# A nanobody against an Asp23/Gls24 family protein

The surface this nanobody covers is made of one face of a helix and the edge of a neighboring β-strand. It belongs to an Asp23/Gls24 family envelope stress response protein from Pseudoclavibacter.

Target sequence: MIERERVADAVEAAALGTPGVVELLPIVGIHLGSLHVDVGTSEGAVSVTVRVRVDSSTPQGQIVEGLAARIKAAALAMLPIGTVVRVRVRVHAISGRG

Starting nanobody sequence: ELQLVESGGGLVQAGGSLTVSCAASGFTFGITDMGWSRQAPGKERELVAMINSGGGTYYADTVEGRFTISRDNAKNTLYLQMNSLKPEDTAMYYCVAFRLSRGPSGLVYEVYWGQGTQVTVSG

Modelled complex:
């Protein structure tokens, strides 16, 4: 059984520590408690989705690739060896509107 | 199924040149933003080059002027030409695809990496 909360906590910490990430936003329109990370499972793969506001002074691809790598590593650390992790990043405009 | 397979890595002397390639399948290559990232032992992953569907390119400051990214849409292949190589370029080089997908609540970016190809610069 995958402990979604443990994966989500590790991913959240990694996302917030990523250069160029300004803010971690609520995912999929509903925030119940402290969940800012969506963790799903399908056919042995674990999908991790975050929604972020990024700094506009850095190329977006650079931030997104760096963020994706960090949260994948954080998720893998909490999962059985050999687990496939897929990362999804939703990027929100820096202008401050959702 | 999306697949990214890197090749062309190897050992090269400082000052030398090397081209790495990425064979891509399982998605529409010509409209997908693609890139190369690298990771040396004990270091953070670094996006060194990116090419968008319109042909626009980006390079990290550390490789600007020495590396050239290109794509061949007929062969579904991404290239990185590396010139004037330095020992600090030693790393595992990963092909990156930035795939746009539609989820239940909107559009998301999915980031995919290949298995990597090792480039070692001695000198």
């Amino acid at each position: 059984m995958i402990e979604r909360e443990r994966v989500a906590d590790a991913v959240e910490a990694a996302a917030l520590g990523t250069p160029g990430v300004v803010e971690l936003l609520p995912i999929v329109g509903i925030h119940l408690g402290s969940l800012h990370v969506d963790v799903g499972t399908s056919e042995g793969a674990v999908s991790v989705t975050v929604r972020v506001r990024v700094d506009s002074s850095t190329p977006q691809g650079q931030i997104v690739e760096g963020l994706a790598a960090r949260i994948k590593a954080a998720a893998l650390a909490m999962l059985p060896i050999g687990t496939v992790v897929r990362v999804r990043v939703r990027v929100h405009a820096i202008s401050g509107r959702g | 199924e999306l697949q990214l397979v890197e090749s062309g890595g190897g050992l090269v002397q400082a000052g030398g040149s090397l081209t790495v390639s990425c064979a891509a399948s399982g998605f529409t290559f010509g409209i997908t933003d693609m890139g190369w990232s690298r990771q040396a032992p004990g270091k953070e992953r670094e996006l060194v080059a990116m090419i968008n569907s319109g042909g626009g390119t980006y390079y990290a400051d550390t490789v600007e002027g020495r590396f050239t990214i290109s794509r061949d849409n007929a062969k579904n292949t991404l290239y990185l030409q590396m010139n004037s190589l330095k020992p600090e370029d030693t790393a595992m080089y990963y092909c990156v695809a930035f795939r746009l997908s539609r989820g239940p609540s909107g559009l998301v970016y999915e980031v995919y990496w290949g298995q990597g190809t090792q480039v070692t610069v001695s000198g």

Residues are numbered sequentially along each chain, without an antibody numbering scheme. In the starting design, the nanobody's framework and part of its CDR3 loop lie against the target helix, from Gln62 to Lys72, while more of CDR3 follows the target strand at Arg88, Val89 and Arg90.

Every structure and effect described here comes from computer modelling, and none is measured. Each mutant is compared with the parent, meaning the best design so far.

## CDR3 across the helix and strand

What does F98R do in CDR3?

Prediction: It is computed to be strongly unfavorable. The parent's Phe98 rests against Val64 and Glu65 of the target helix, whereas the mutant has no reliable docked position. Arginine might seem a good partner for Glu65, but the spot probably needs a nonpolar group to cover Val64.

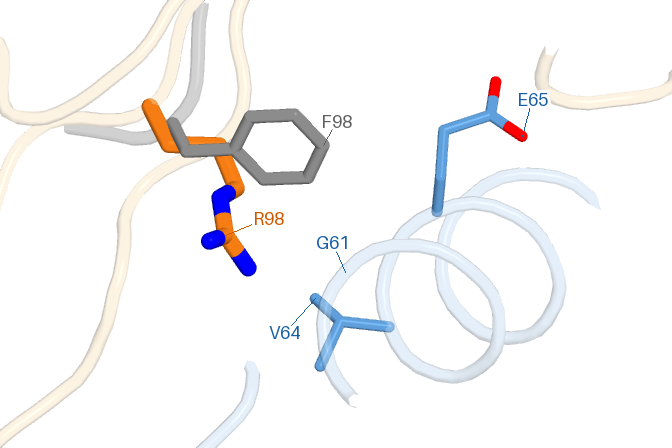
F98R is overlaid on the parent's pose, with the old side chain in gray, the new one in orange and target Gly61, Val64 and Glu65 in blue. Throughout, dashed lines are the polar contacts of just the one model drawn; the text follows the consensus of the predictions, so the two can differ.

How does V108E, further along CDR3, compare with the parent?

Prediction: The swap is predicted to be tolerated without a clear gain, so the parent stays. Val108 lies against target Arg88 and Arg90, while the glutamate packs only against Arg90 and forms a salt bridge with it. The new charge pair may simply offset the lost packing.

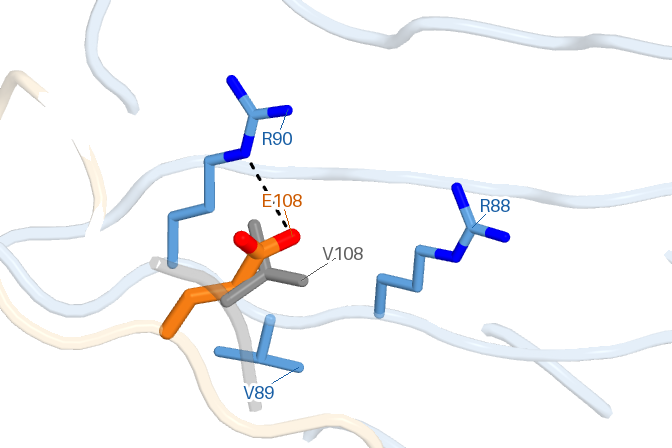
V108E is shown beside target Arg88, Val89 and Arg90.

What about Y109E at the next position?

Prediction: This mutant is predicted to bind far worse. The parent's Tyr109 shares a backbone hydrogen bond with target Val89, and with glutamate no convincing complex forms. Glutamate has the same backbone groups, so the loss suggests that the aromatic side chain matters too, or that a charge is unwelcome here.

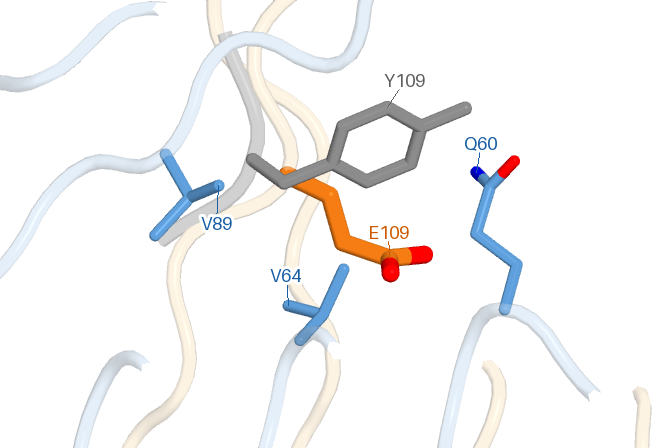
Y109E is overlaid on the parent's pose near target Gln60, Val64 and Val89.

What happens when CDR3 carries F98E/E110N/V111T?

Prediction: The combination is predicted to be very damaging. In the parent, Phe98 covers target Val64 and Glu65, Glu110 forms a salt bridge with target Arg88, and Val111 meets target Ala68. The mutant cannot be placed with confidence. An acid facing Glu65 is a plausible cause, but the three effects cannot be separated.

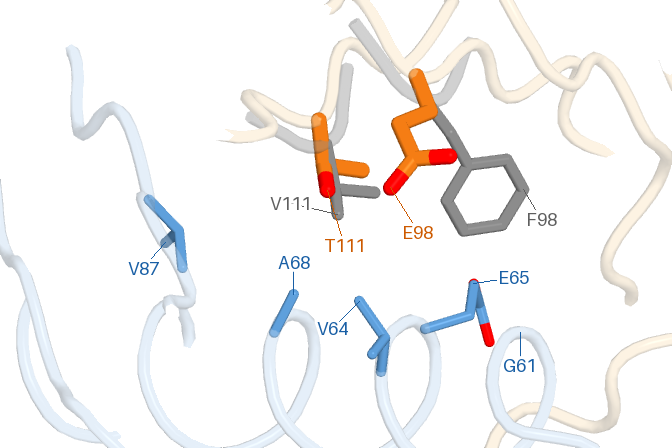
F98E and V111T are overlaid on the parent's pose with target Val64, Glu65, Ala68 and Val87.

How does CDR3 respond to V111P?

Prediction: Proline is predicted to impair binding severely. Val111 sits against target Ala68 in the parent, but the mutant's contacts are too uncertain to read. Proline lacks a backbone NH and restricts the chain's shape, which may keep this stretch from lying along the target strand.

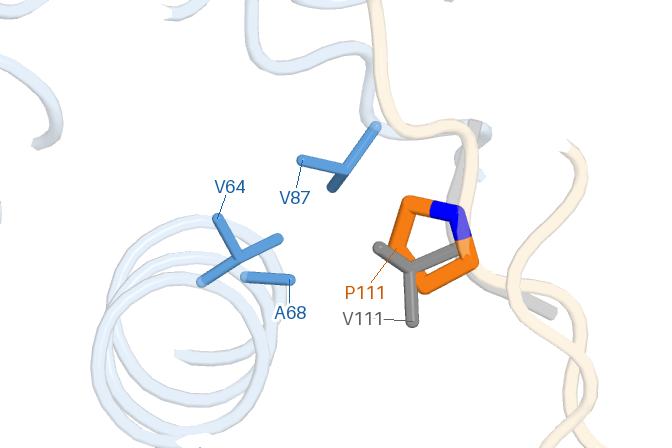
V111P appears with target Val64, Ala68 and Val87.

What is the effect of S105G, in the middle of CDR3?

Prediction: It is predicted to be advantageous, and this mutant becomes the parent. Ser105 makes a hydrogen bond to target Arg90, which the glycine only grazes. Since a bond is lost, the contacts do not explain the gain.

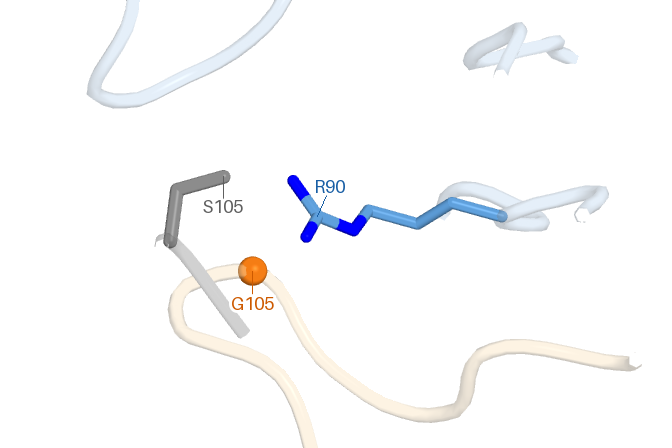
S105G is shown near target Arg90, with the earlier binder laid onto the new pose.

## CDR2 and the flanks of CDR3

What comes of M50V/Y58N/E110P, spanning CDR2 and CDR3?

Prediction: The set is computed to be highly unfavorable. The parent's Met50 only brushes target Gly61 and its Tyr58 has no consistent partner, while Glu110 pairs with target Arg88. No dependable complex emerges for the mutant. Proline could both remove that salt bridge and distort the backbone, though the CDR2 swaps may contribute.

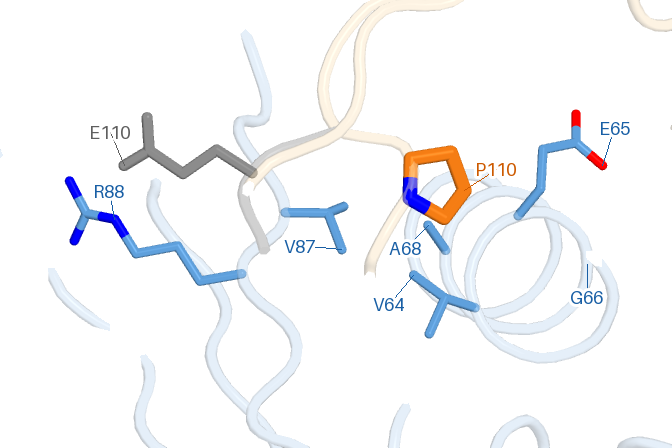
E110P is overlaid on the parent's pose with target residues including Ala68, Val87 and Arg88.

What does the single swap E110Q do?

Prediction: The mutant is predicted to bind worse. Glutamine still lies against target Arg88 but loses the salt bridge. New contacts, from binder Met50 to target Gly61 and from the backbone of binder Gly105 to target Ala93, do not compensate. Because the two side chains are alike in shape, the charge is probably what counts.

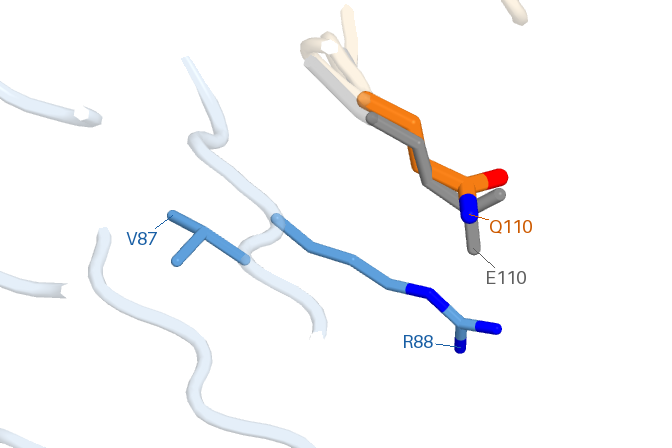
E110Q is drawn next to target Val87 and Arg88.

How does F98K fare opposite the helix?

Prediction: Lysine is predicted to be severely damaging. It replaces the ring that covers target Val64 and Glu65, and the nanobody's placement becomes uncertain. As with arginine, the likely cost is burying a charge against a partly nonpolar surface.

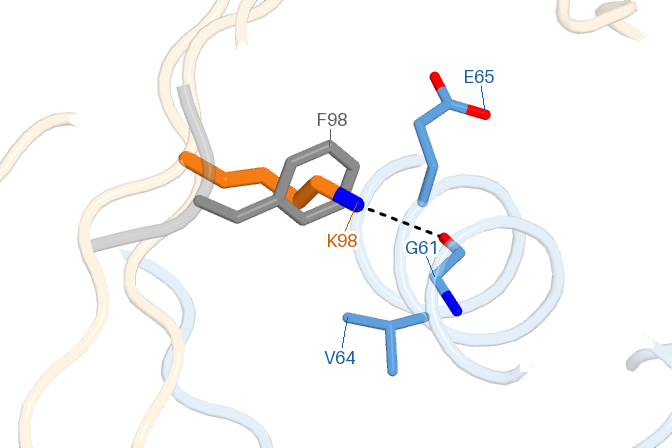
F98K is shown with target Gly61, Val64 and Glu65.

And the combination Y58S/F98R/Y109F?

Prediction: It is predicted to impair binding greatly. In this parent, Tyr58 has no lasting contact, Phe98 lies on the helix, and Tyr109 nestles against target Val64 and Val91 while bonding to the Val89 backbone. The mutant yields no trustworthy arrangement. F98R has a similar effect alone, so little can be concluded about the other two swaps.

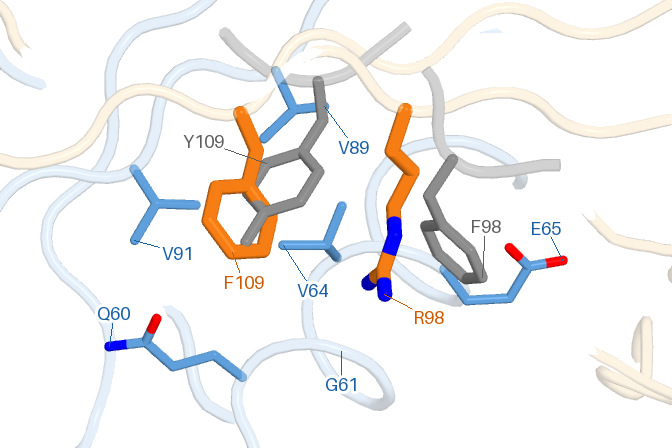
Y109F and F98R appear among target Gln60, Val64, Glu65, Val89 and Val91.

What follows from reversing a charge with E110R?

Prediction: This mutant is predicted to bind much worse. The parent's Glu110 packs and pairs with target Arg88, whereas the arginine version finds no well-defined position. Repulsion is a reasonable inference, since in this parent an acid ranks above a neutral amide, and a base falls far behind.

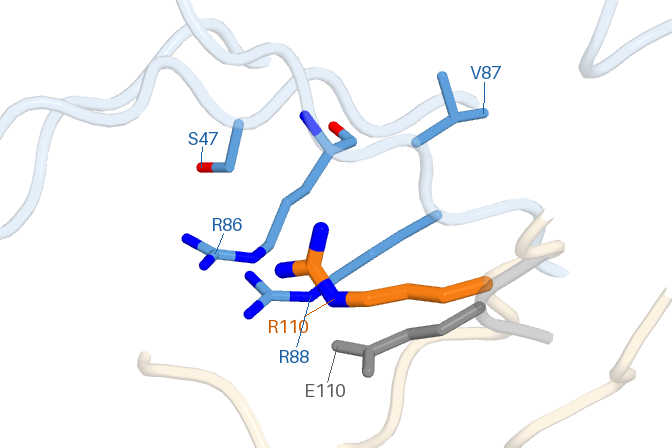
E110R is overlaid on the parent's pose beside target Ser47, Arg86, Val87 and Arg88.

What does removing a hydroxyl with Y112F do at the end of CDR3?

Prediction: The swap is computed to be favorable, and it joins S105G in the parent. Either ring makes only glancing contact with target Arg86. Nearby, binder Val108 gains packing against target Val89, and binder Glu110 moves its salt bridge from Arg88 to Arg86. The benefit may therefore be indirect, through how CDR3 settles on the strand.

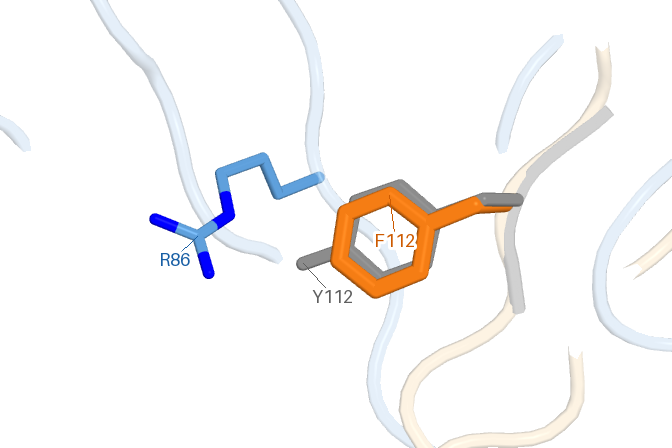
Y112F is drawn beside target Arg86.

## CDR3 along the strand, and its neighbors on the helix

How does F98L/G106D/L107Y, all within CDR3, compare?

Prediction: The trio is predicted to improve binding greatly, and all three swaps pass into the parent. Leu98 lies against target Gly61 and Val64, where phenylalanine meets Val64 and Glu65. Gly106 and Leu107 hardly reach target Arg90, but their replacements engage the strands. Asp106 forms salt bridges with target Arg51 and Arg90 and packs against both and Val91. Tyr107 makes a backbone hydrogen bond with target Val91 and rests on Ala93.

The nanobody also shifts. Its Met50 gains contact with target Gln62 and Glu65, its Tyr58 moves from target Pro59 to Gln62, and its framework residues Ser37 and Arg45 let go of Glu65. Charge pairing and longer backbone pairing are plausible sources of the gain, but no single swap can be credited.

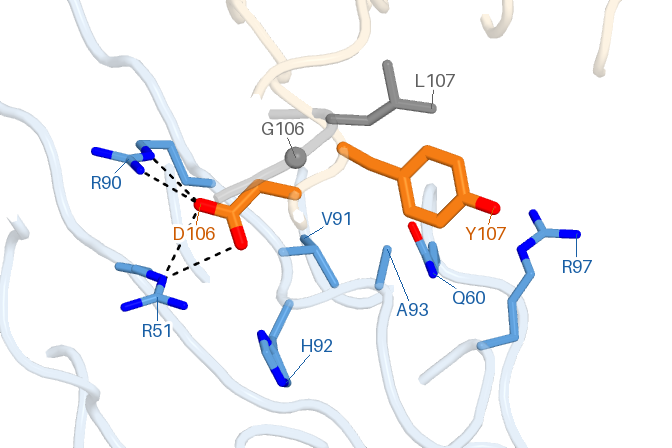
G106D and L107Y are shown with target Arg51, Arg90, Val91 and Ala93, with the earlier binder laid onto the new pose.

What does G105N do next to those residues?

Prediction: It is computed to be neutral, and the parent keeps glycine. Both residues make the same backbone hydrogen bond with target Ala93, which probably explains why the added side chain matters little.

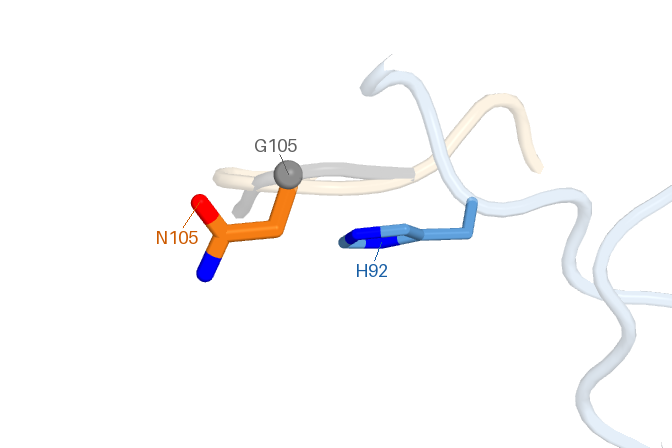
G105N appears near target His92.

What is the result of Y58A/D106N/V108E?

Prediction: Together these swaps are predicted to be highly damaging. Ala58 gives up the tyrosine's packing against target Gln62 and only skims Pro59. Asn106 holds no stable contact, so the aspartate's salt bridges to target Arg51 and Arg90 disappear. Binder Met50 also loses its packing on Gln62 and Glu65, and binder Gly105 its bond to Ala93.

Glu108, replacing a valine that touches target Arg90, forms salt bridges with Arg88 and Arg90, and binder Glu110 gains one with Arg86, yet these do not make up the loss. Where the acid sits may matter more than total charge, although D106N is not tested alone.

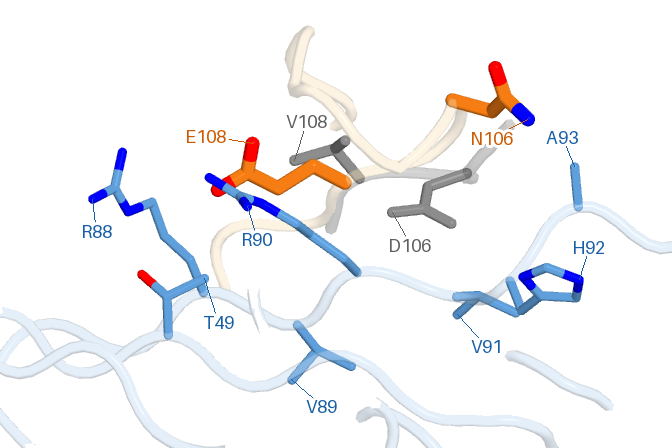
V108E and D106N are drawn with target Thr49 and the stretch from Arg88 to Ala93.

How does V111T behave by itself?

Prediction: Threonine is predicted to be tolerated, ranking about level with the parent, which retains valine. Both residues sit against target Ala68 and share a backbone hydrogen bond with target Val87. Unlike proline, threonine preserves valine's branched shape and backbone NH, which seems to be enough.

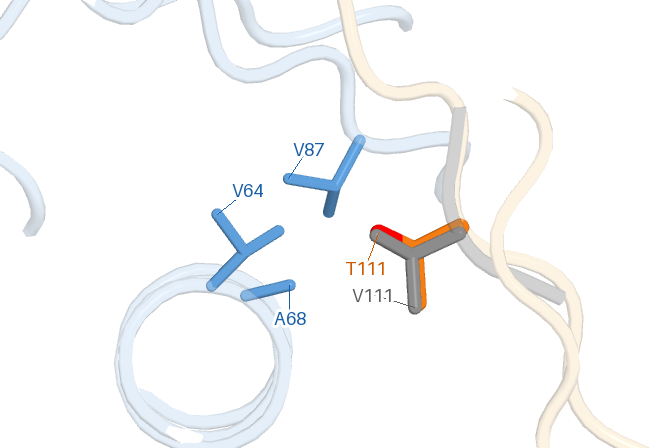
V111T is shown with target Val64, Ala68 and Val87.

## The whole interface

The best design overall carries F98L/S105G/G106D/L107Y/Y112F and is predicted to bind far better than the starting nanobody, in a confidently modelled complex.

Final sequence: ELQLVESGGGLVQAGGSLTVSCAASGFTFGITDMGWSRQAPGKERELVAMINSGGGTYYADTVEGRFTISRDNAKNTLYLQMNSLKPEDTAMYYCVALRLSRGPGDYVYEVFWGQGTQVTVSG

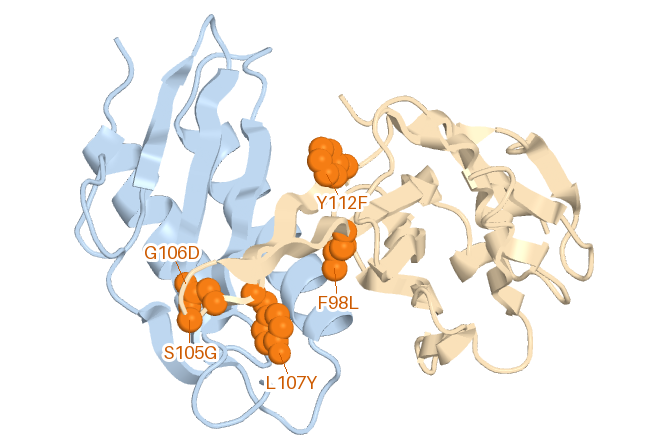
The final complex is shown with the target in pale blue, the binder in pale orange and the side chains that differ from the start as orange spheres.

Along the target strand, the predictions favor a CDR3 that pairs backbone to backbone, with binder positions 105, 107, 109 and 111 meeting target Ala93, Val91, Val89 and Val87. Glycine or asparagine suits 105, tyrosine suits 109, and valine or threonine suits 111. Phenylalanine is preferred to tyrosine at 112. An aspartate at 106, reaching target Arg51 and Arg90, is favored as part of a set with Tyr107 and Leu98. An acid at 110 is preferred where tested, although it is not among the final design's main contacts, while one added at 108 brings no clear gain.

On the helix, the predictions favor a nonpolar residue at binder position 98, against target Val64. Around it, the binder's Leu47, Met50, Tyr58 and Val96 supply packing, its Trp113 makes a hydrogen bond to target Glu65, and its Glu44 pairs with target Arg70, though no single swap tests these. The predictions argue against a charge at 98, glutamate at 109, a positive charge at 110 and proline in the stretch that follows the strand, most clearly at 111.